A single histidine supplied the only aromatic ring in the patch we are going to look at, a mostly helical surface on a DsrE family protein from the PVC group. The binder was a nanobody. Every structure and binding outcome here came from computational prediction, and none was measured.

The target sequence: MKVAIIVISDPQSGGDEAEGRAINALVLAHECKEGGDEVALIFKGAGTRWPERLSRLDHRASALYNSVRDTVRGASRTCAKNFGAAESAVAAGVPLIADTPLAGTEGVLGLRPYLADDWKLVVF

The starting nanobody: QVQLVESGGGLVQPGGSLRLSCAASGFTVRKYVIAWFRQAPGKEREGVSWLYASTDTTTYVDSVKDRFTISRHNANNTVYLQMNMLKPEDTAIYYCAAISPLALGVGAESAAYWGQGTQVTVSS

Co-folded model of the target and the binder:
Amino acid sequence: MKVAIIVISDPQSGGDEAEGRAINALVLAHECKEGGDEVALIFKGAGTRWPERLSRLDHRASALYNSVRDTVRGASRTCAKNFGAAESAVAAGVPLIADTPLAGTEGVLGLRPYLADDWKLVVF
Amino acid sequence: QVQLVESGGGLVQPGGSLRLSCAASGFTVRKYVIAWFRQAPGKEREGVSWLYASTDTTTYVDSVKDRFTISRHNANNTVYLQMNMLKPEDTAIYYCAAISPLALGVGAESAAYWGQGTQVTVSS
Repeated sequence: MKVAIIVISDPQSGGDEAEGRAINALVLAHECKEGGDEVALIFKGAGTRWPERLSRLDHRASALYNSVRDTVRGASRTCAKNFGAAESAVAAGVPLIADTPLAGTEGVLGLRPYLADDWKLVVF
Repeated sequence: QVQLVESGGGLVQPGGSLRLSCAASGFTVRKYVIAWFRQAPGKEREGVSWLYASTDTTTYVDSVKDRFTISRHNANNTVYLQMNMLKPEDTAIYYCAAISPLALGVGAESAAYWGQGTQVTVSS
């Protein structure tokens, strides 16, 4: 099975909901990886702030994130720029992806190619 | 029956090297976060190094970075800690621990299984 997991929730919202969404996205990545599935973990929108947070040793999801780190495909470039996360995502080793043009921007990480290639998409 | 058995400790002069081994039985080391902790006399156990599940991703505390290297040998279900440029402050009992990748945290409180420890003494 091919699964694309998109994290959009904002760690700056400061509540358990955003962190819970991110943790559950990582749990799904772990489940699918252990099940032998092809997994693409993707950060878009405000979710582009997560790579820096999750890379901290003292973050409660550190064990989980680092255990699925190899599934990370990237962060959407324009999203990361708009949410002030471009430098922090790169510093966390997450590439900025701009494979889809969007007028007036430097491009975004597109989701349509995943849909066209029969990936199951799950948004958190 | 889960078991972790540490070996390779001993007495070494400052600047010397040791290689610690953590042999596991009853589970596959690749499926867990394997960590080395150490406990100096009168201090709490502190994390030293982490090797994450199902990947080659590693983390080190700053005090041992560039001196210690954690590695995994899947064929013999064993994790190693190569300790170079040893200092007197590295003197401690070193413990191997297994942390579920689903655990929330990477500290001692998150460990599911512990070895019995091996003494490392760095004496001038």

Numbering runs sequentially along each chain, not by an antibody scheme, and every replacement was in the binder.

At the start, the binder's CDR1 offered Lys31 for a salt bridge with target Glu34. In CDR2, Trp50 lay against target Leu57, Tyr52 and Thr57 met target Asn66, and Ala53 and Ser54 made hydrogen bonds. In CDR3, Pro101 and Leu102 rested on that target histidine, His30, while Leu104, Gly105 and Val106 followed the target from Leu57 to Ala63. This design was our first running best.

## Ser54→Arg

Once Ser54→Arg was introduced in CDR2, the binder was predicted to hold the target more loosely. The serine had hydrogen-bonded to target Glu34 and, through its backbone, to target Lys33. The mutant could not be placed reliably. You might expect arginine to pair with the glutamate, but its bulk, or the neighbouring lysine's positive charge, may have mattered more.

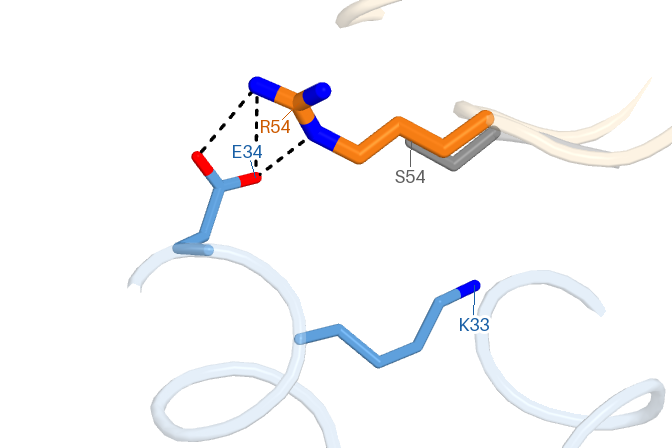
Ser54→Arg, with the old side chain in gray, the new one in orange, and target Lys33 and Glu34 in blue. Here and below, any dashes link polar atoms that lie close in one sampled model; some don't hold up in repeat predictions, and the text doesn't count them.

## Thr57→His and Leu102→Ala

With Thr57→His in CDR2 and Leu102→Ala in CDR3, the modelled complex seemed more loosely bound. The threonine had touched target Asn66 and the leucine target His30, and no dependable arrangement emerged without them. Alanine may have left the target's ring less covered, but we cannot separate the two replacements here.

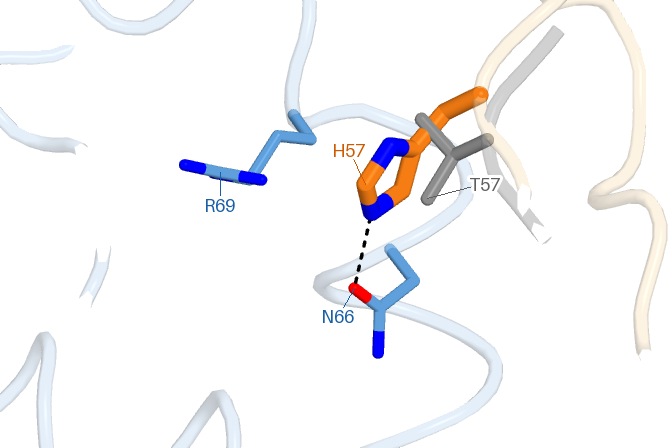
Thr57→His beside target Asn66 and Arg69.

## Pro101→Leu

Pro101→Leu, in CDR3, was a predicted loss for binding. Proline had rested against target His30 and shared a backbone hydrogen bond with target Leu64, whereas the mutant's position was uncertain. Leucine is also hydrophobic, so perhaps what went missing was proline's compact ring and its restraint on the loop.

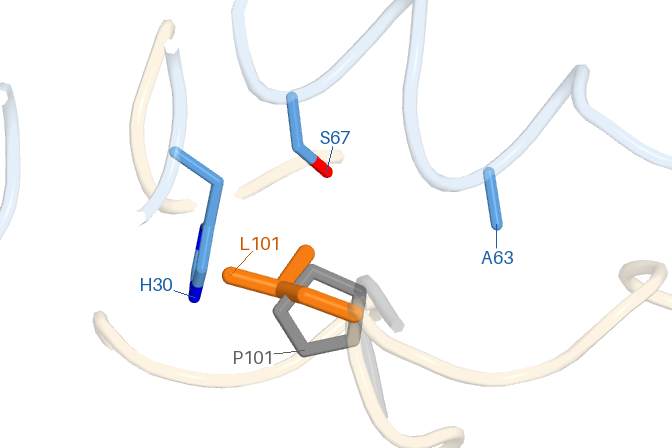
Pro101→Leu, laid onto the earlier design's pose, with target His30, Ala63 and Ser67.

## Leu104→Asp

Leu104→Asp, also in CDR3, likely disfavored complex formation, according to the prediction. Leucine had leaned on target Arg60. Aspartate could in principle form a salt bridge there, but no convincing complex appeared. Possibly the short, charged side chain could not repay the cost of shedding its water.

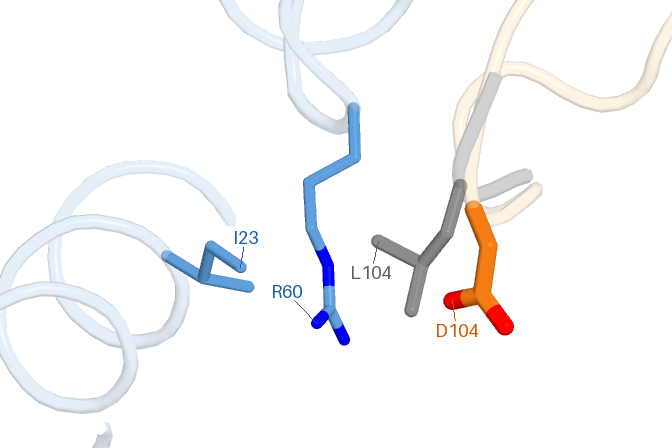
Leu104→Asp, superimposed on the earlier pose, with target Ile23 and Arg60.

## Gly107→Trp

Following Gly107→Trp in CDR3, the target was expected to be bound better than by the running best. Glycine had made no lasting contact, while tryptophan lay against target Leu57 and Asp58. Elsewhere, binder Ser54 lost its hydrogen bonds to target Lys33 and Glu34, and binder Val106 left target Ser62. Covering the target loop with a broad ring apparently outweighed those losses, and this mutant became the running best.

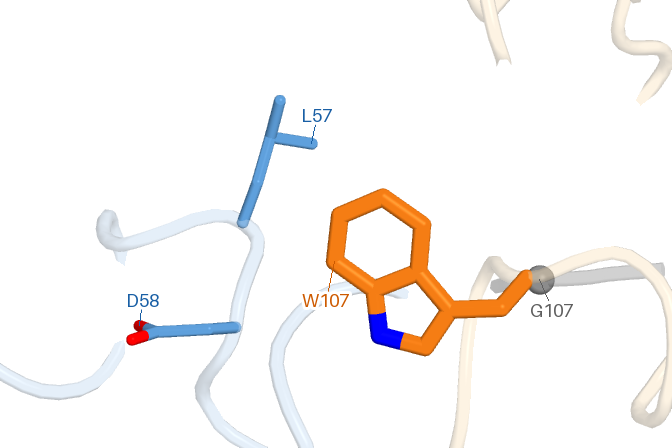
Gly107→Trp with target Leu57 and Asp58.

## Trp50→Pro and Thr55→Arg

Once Trp50→Pro and Thr55→Arg were made in CDR2, the binder was predicted to bind far more loosely. Tryptophan had covered target Leu57, and threonine had sat against target Ser67 and Asp70. The mutant found no clear seat. Losing the ring, crowding the target helix, or both could have been responsible.

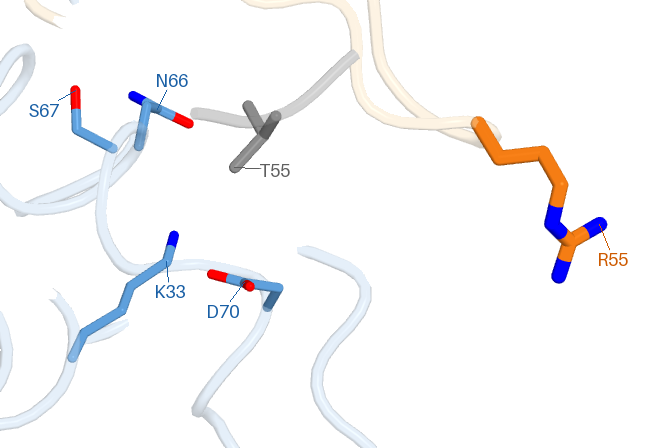
Thr55→Arg, laid onto the earlier pose, with target Lys33, Asn66, Ser67 and Asp70.

## Thr55→Tyr

With Thr55→Tyr alone, the computed complex seemed far more loosely bound. Threonine's fit against target Ser67 and Asp70 gave way to an unresolved interface. A plausible reading is that a long, rigid ring was hard to accommodate so close to the helix.

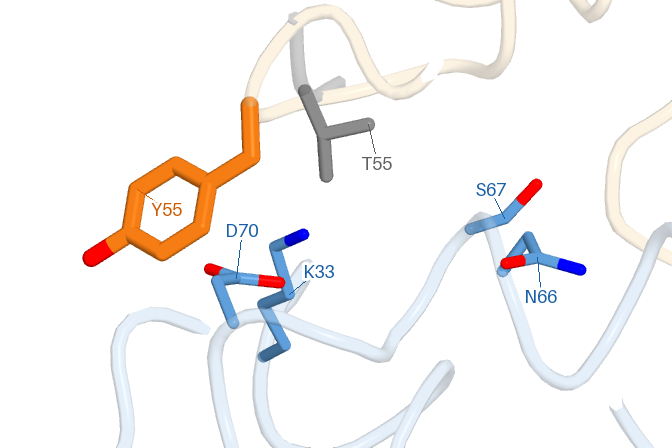
Thr55→Tyr among target Lys33, Asn66, Ser67 and Asp70.

## Tyr52→Ile and Leu104→Phe

Tyr52→Ile in CDR2, together with Leu104→Phe in CDR3, was a large predicted loss for binding. Tyrosine had lain across target Ala63 and Asn66, and leucine had by now been touching target Ile23 as well as Arg60. The new contacts could not be trusted. One position lost a ring and the other gained one, and either change of shape might have spoiled the fit.

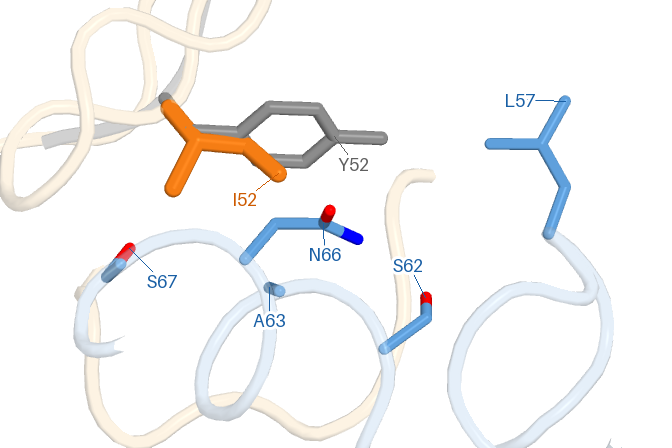
Tyr52→Ile, overlaid on the earlier pose, with target Leu57, Ser62, Ala63, Asn66 and Ser67.

## Thr55→Ser

From what the model said, Thr55→Ser likely enhanced binding. Where threonine had pressed on target Ser67 and Asp70, serine kept the Asp70 contact and hydrogen-bonded to the backbone of target Asn66. Binder Ser54 gained hydrogen bonds to target Lys33 and the Ser67 backbone, and binder Val33 reached target Ala63. Dropping a methyl group while keeping the hydroxyl may have let the loop settle closer. Ser55 was carried forward.

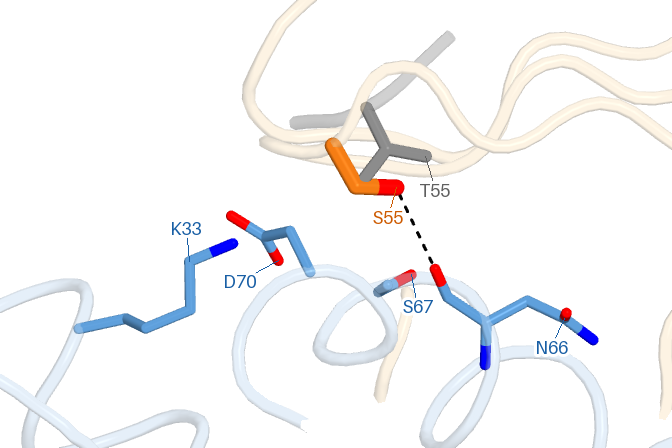
Thr55→Ser with target Lys33, Asn66, Ser67 and Asp70.

## Tyr52→Leu

Tyr52→Leu was predicted to disfavor complex formation strongly. The tyrosine had still been resting on target Ala63 and Asn66, and with leucine the binder had no well-defined placement. This time position 52 changed alone, which suggests that an aliphatic side chain could not stand in for tyrosine's flat ring and hydroxyl.

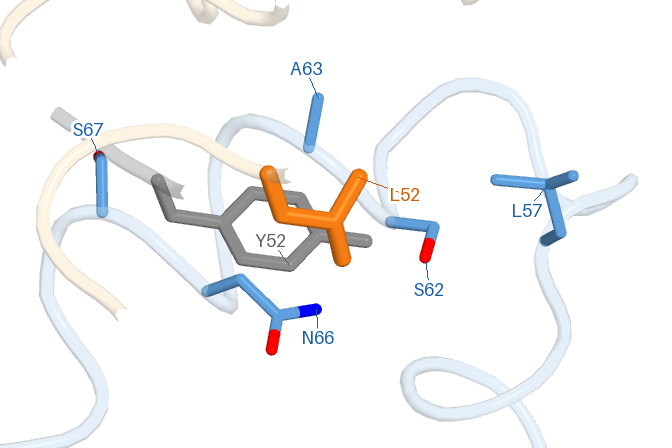
Tyr52→Leu facing target Leu57, Ser62, Ala63, Asn66 and Ser67.

## Thr57→Asn and Pro101→Tyr

Following Thr57→Asn and Pro101→Tyr, the target was expected to be bound far worse than by the running best. Threonine had touched target Asn66 and hydrogen-bonded to its backbone, and proline had engaged target His30 and Leu64. No credible geometry remained. The earlier leucine mutant makes the loss of proline a suspect, although asparagine may have contributed.

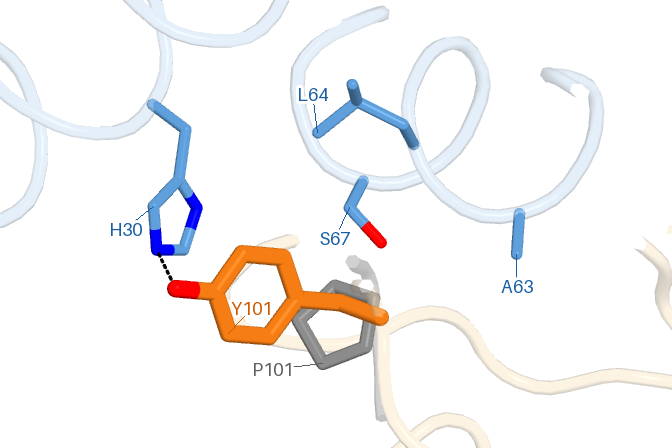
Pro101→Tyr with target His30, Ala63, Leu64 and Ser67.

## Ser54→Ile

Once Ser54→Ile was in place, predicted binding was much looser. Serine had been hydrogen-bonding to target Lys33 and the backbone of target Ser67, and the mutant's orientation was left in doubt. Isoleucine is branched and has no hydroxyl. Taken with the arginine result, this pointed to a need for something small and polar.

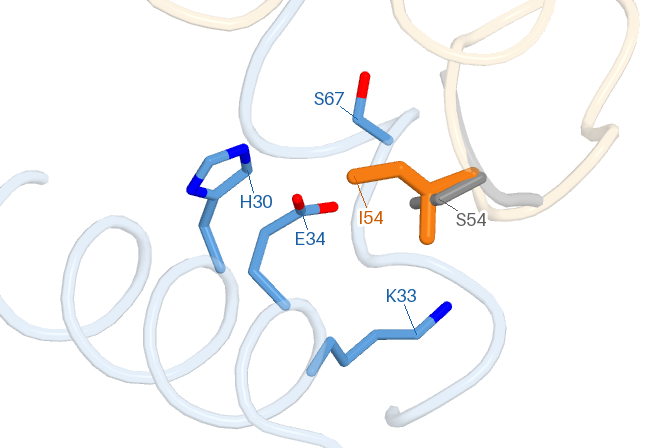
Ser54→Ile near target His30, Lys33, Glu34 and Ser67.

## Thr57→His and Ser100→Asp

With Thr57→His in CDR2 and Ser100→Asp in CDR3, the modelled complex seemed more tightly bound. Histidine stayed against target Asn66 but lacked threonine's hydrogen bond to its backbone. Serine had only grazed target Ala63, and aspartate made no consistent contact.

Around them, binder Ser55 came against target Ser67, and binder Pro101 and Leu102 against target Leu64. However, Pro101 lost its His30 contact and its backbone bond to Leu64, and binder Val33 left target Ala63. These exchanges do not clearly explain the gain. Both replacements were kept, and you may recall that the same histidine had fared worse with a different partner on an earlier design.

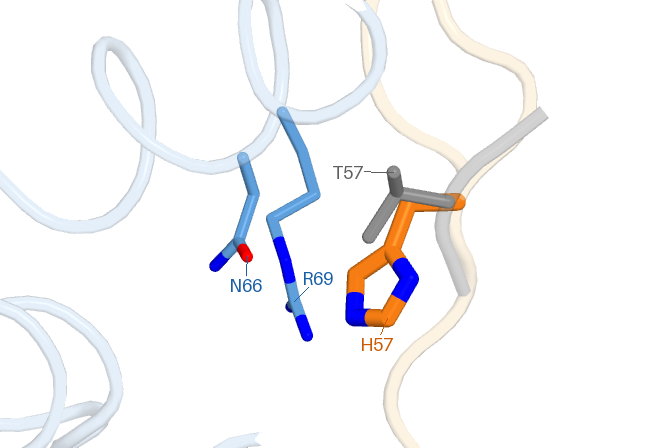
Thr57→His with target Asn66 and Arg69.

## Trp50→Ile

Trp50→Ile was a large loss for computed binding. Tryptophan had lain against target Leu57, which isoleucine scarcely reached. Binder Val106 also came away from target Leu57 and Ala63, and binder Ser54 lost its bond to the target Ser67 backbone. The big ring therefore seemed to support the surrounding interface as well as its own contact.

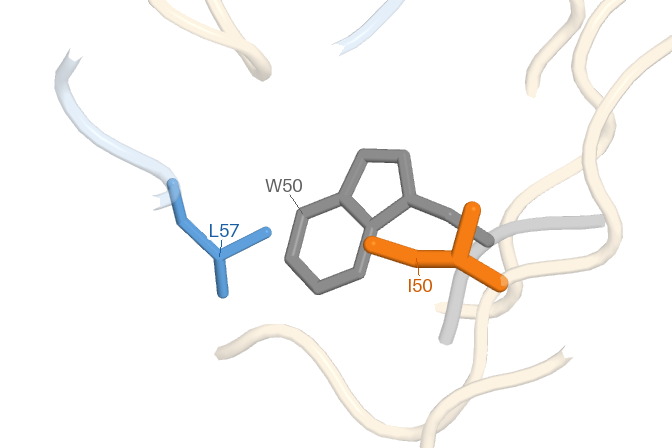
Trp50→Ile opposite target Leu57.

## Ser55→Trp

From what the model said, Ser55→Trp likely diminished binding. Tryptophan retained serine's hydrogen bond to the target Asn66 backbone and its contacts with Ser67 and Asp70, and added target Arg69. Binder Leu102 even reached target Val27. Yet binder Ser54 lost hydrogen bonds to target Lys33 and the Ser67 backbone. The extra bulk probably cost the neighbour more than the new contacts were worth.

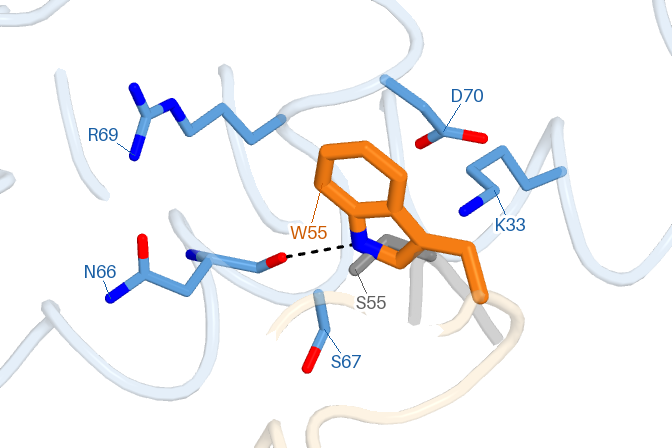
Ser55→Trp with target Lys33, Asn66, Ser67, Arg69 and Asp70.

## Ala53→Gly

Ala53→Gly, in CDR2, was predicted to favor complex formation. Alanine's backbone had hydrogen-bonded to target Ser67, while glycine had no stable contact. In exchange, binder Ser54 gained a backbone hydrogen bond to target Lys33, and binder Pro101 met target Ser67. Glycine's freedom may have let its neighbours sit more comfortably. This mutant became the running best.

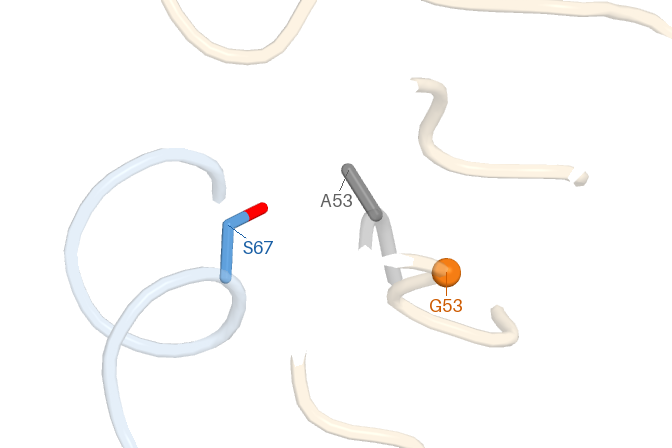
Ala53→Gly beside target Ser67.

## Leu104→Gln and Ala112→Asp

Following Leu104→Gln and Ala112→Asp, both in CDR3, the target was expected to be bound better than by the running best. By then the leucine only brushed target Arg60, Ala61 and Leu64, and glutamine brushed just Arg60. Position 112 had no persistent contact before or after.

Binder Pro101, meanwhile, recovered its contact with target His30 and its backbone bond with Leu64, giving up its packing against Leu64 and Ser67. The benefit may thus have been indirect, through the loop's shape, and we cannot assign it to either replacement. Both were carried forward.

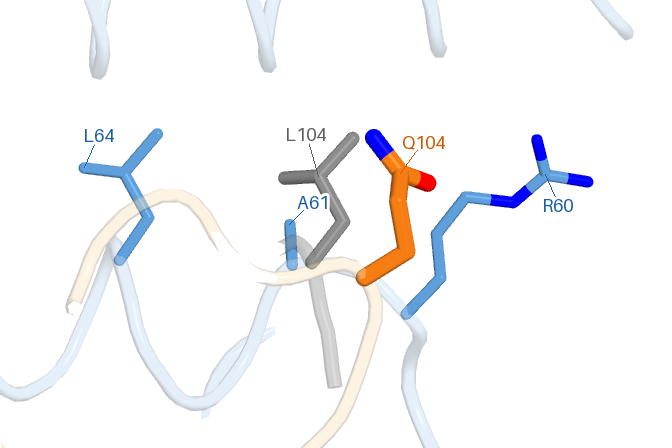
Leu104→Gln with target Arg60, Ala61 and Leu64.

## Trp50→Pro

Once Trp50→Pro was made by itself, the binder was predicted to hold the target far more loosely. The ring that had covered target Leu57 was gone, and no reliable complex was found. As with isoleucine, the missing aromatic surface was a likely cause, and proline may also have distorted the backbone.

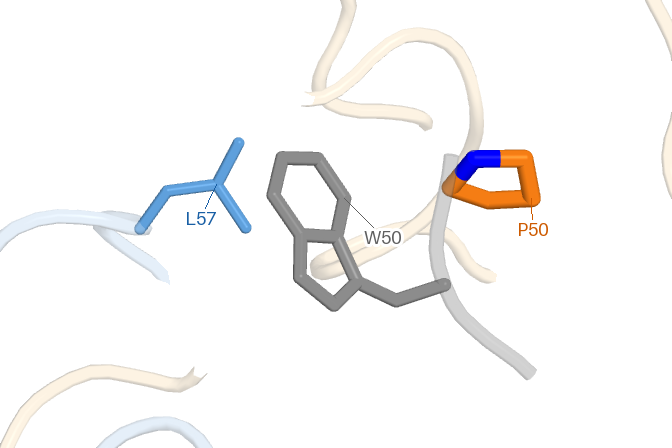
Trp50→Pro, laid onto the earlier design's pose, with target Leu57.

## What this target wanted

The best design overall carried Ala53→Gly, Thr55→Ser, Thr57→His, Ser100→Asp, Leu104→Gln, Gly107→Trp and Ala112→Asp. It was predicted to bind far better than the starting nanobody, and its interface was modelled with confidence.

Its sequence: QVQLVESGGGLVQPGGSLRLSCAASGFTVRKYVIAWFRQAPGKEREGVSWLYGSSDHTTYVDSVKDRFTISRHNANNTVYLQMNMLKPEDTAIYYCAAIDPLAQGVWAESADYWGQGTQVTVSS

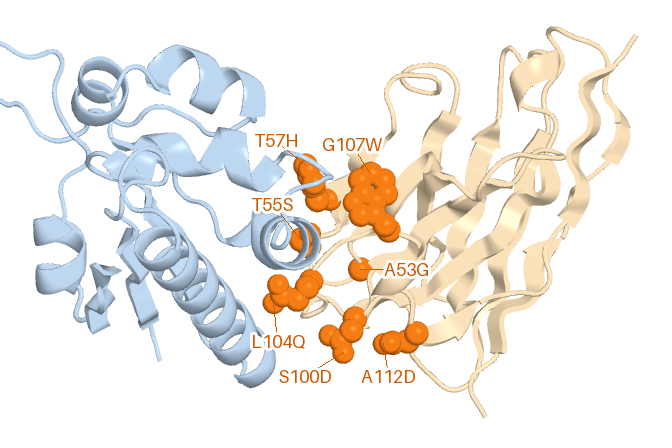
The whole final complex, with the target in pale blue, the binder in pale orange, and side chains that differ from the start as orange spheres.

So what should you take away? First, the predictions favored broad hydrophobic cover around target Leu57. Binder Trp50 and Trp107 provided it, helped by Val106 and Thr59, and tryptophan outdid each smaller residue compared with it at those two positions.

Second, along the target helix from Asn66 to Asp70, they favored the binder's Tyr52 against Asn66, followed by a run of small residues: glycine at 53, and serines at 54 and 55 that could hydrogen-bond to the target backbone. Binder His57 lay alongside, on target Asn66 and Arg69.

Third, they favored keeping binder Pro101, which with Leu102 engaged target His30 and Leu64, while binder Gly105 bonded backbone to backbone with target Arg60. The binder's His57, Asp100, Gln104 and Asp112 arrived in pairs, so their individual worth remained unknown.

The predictions argued against shrinking binder Trp50, making Tyr52 aliphatic, replacing Pro101, putting aspartate at 104, or adding bulk at 54 and 55. They favored large rings over the target's leucine loop and small, hydrogen-bonding side chains where CDR2 turned against its helix.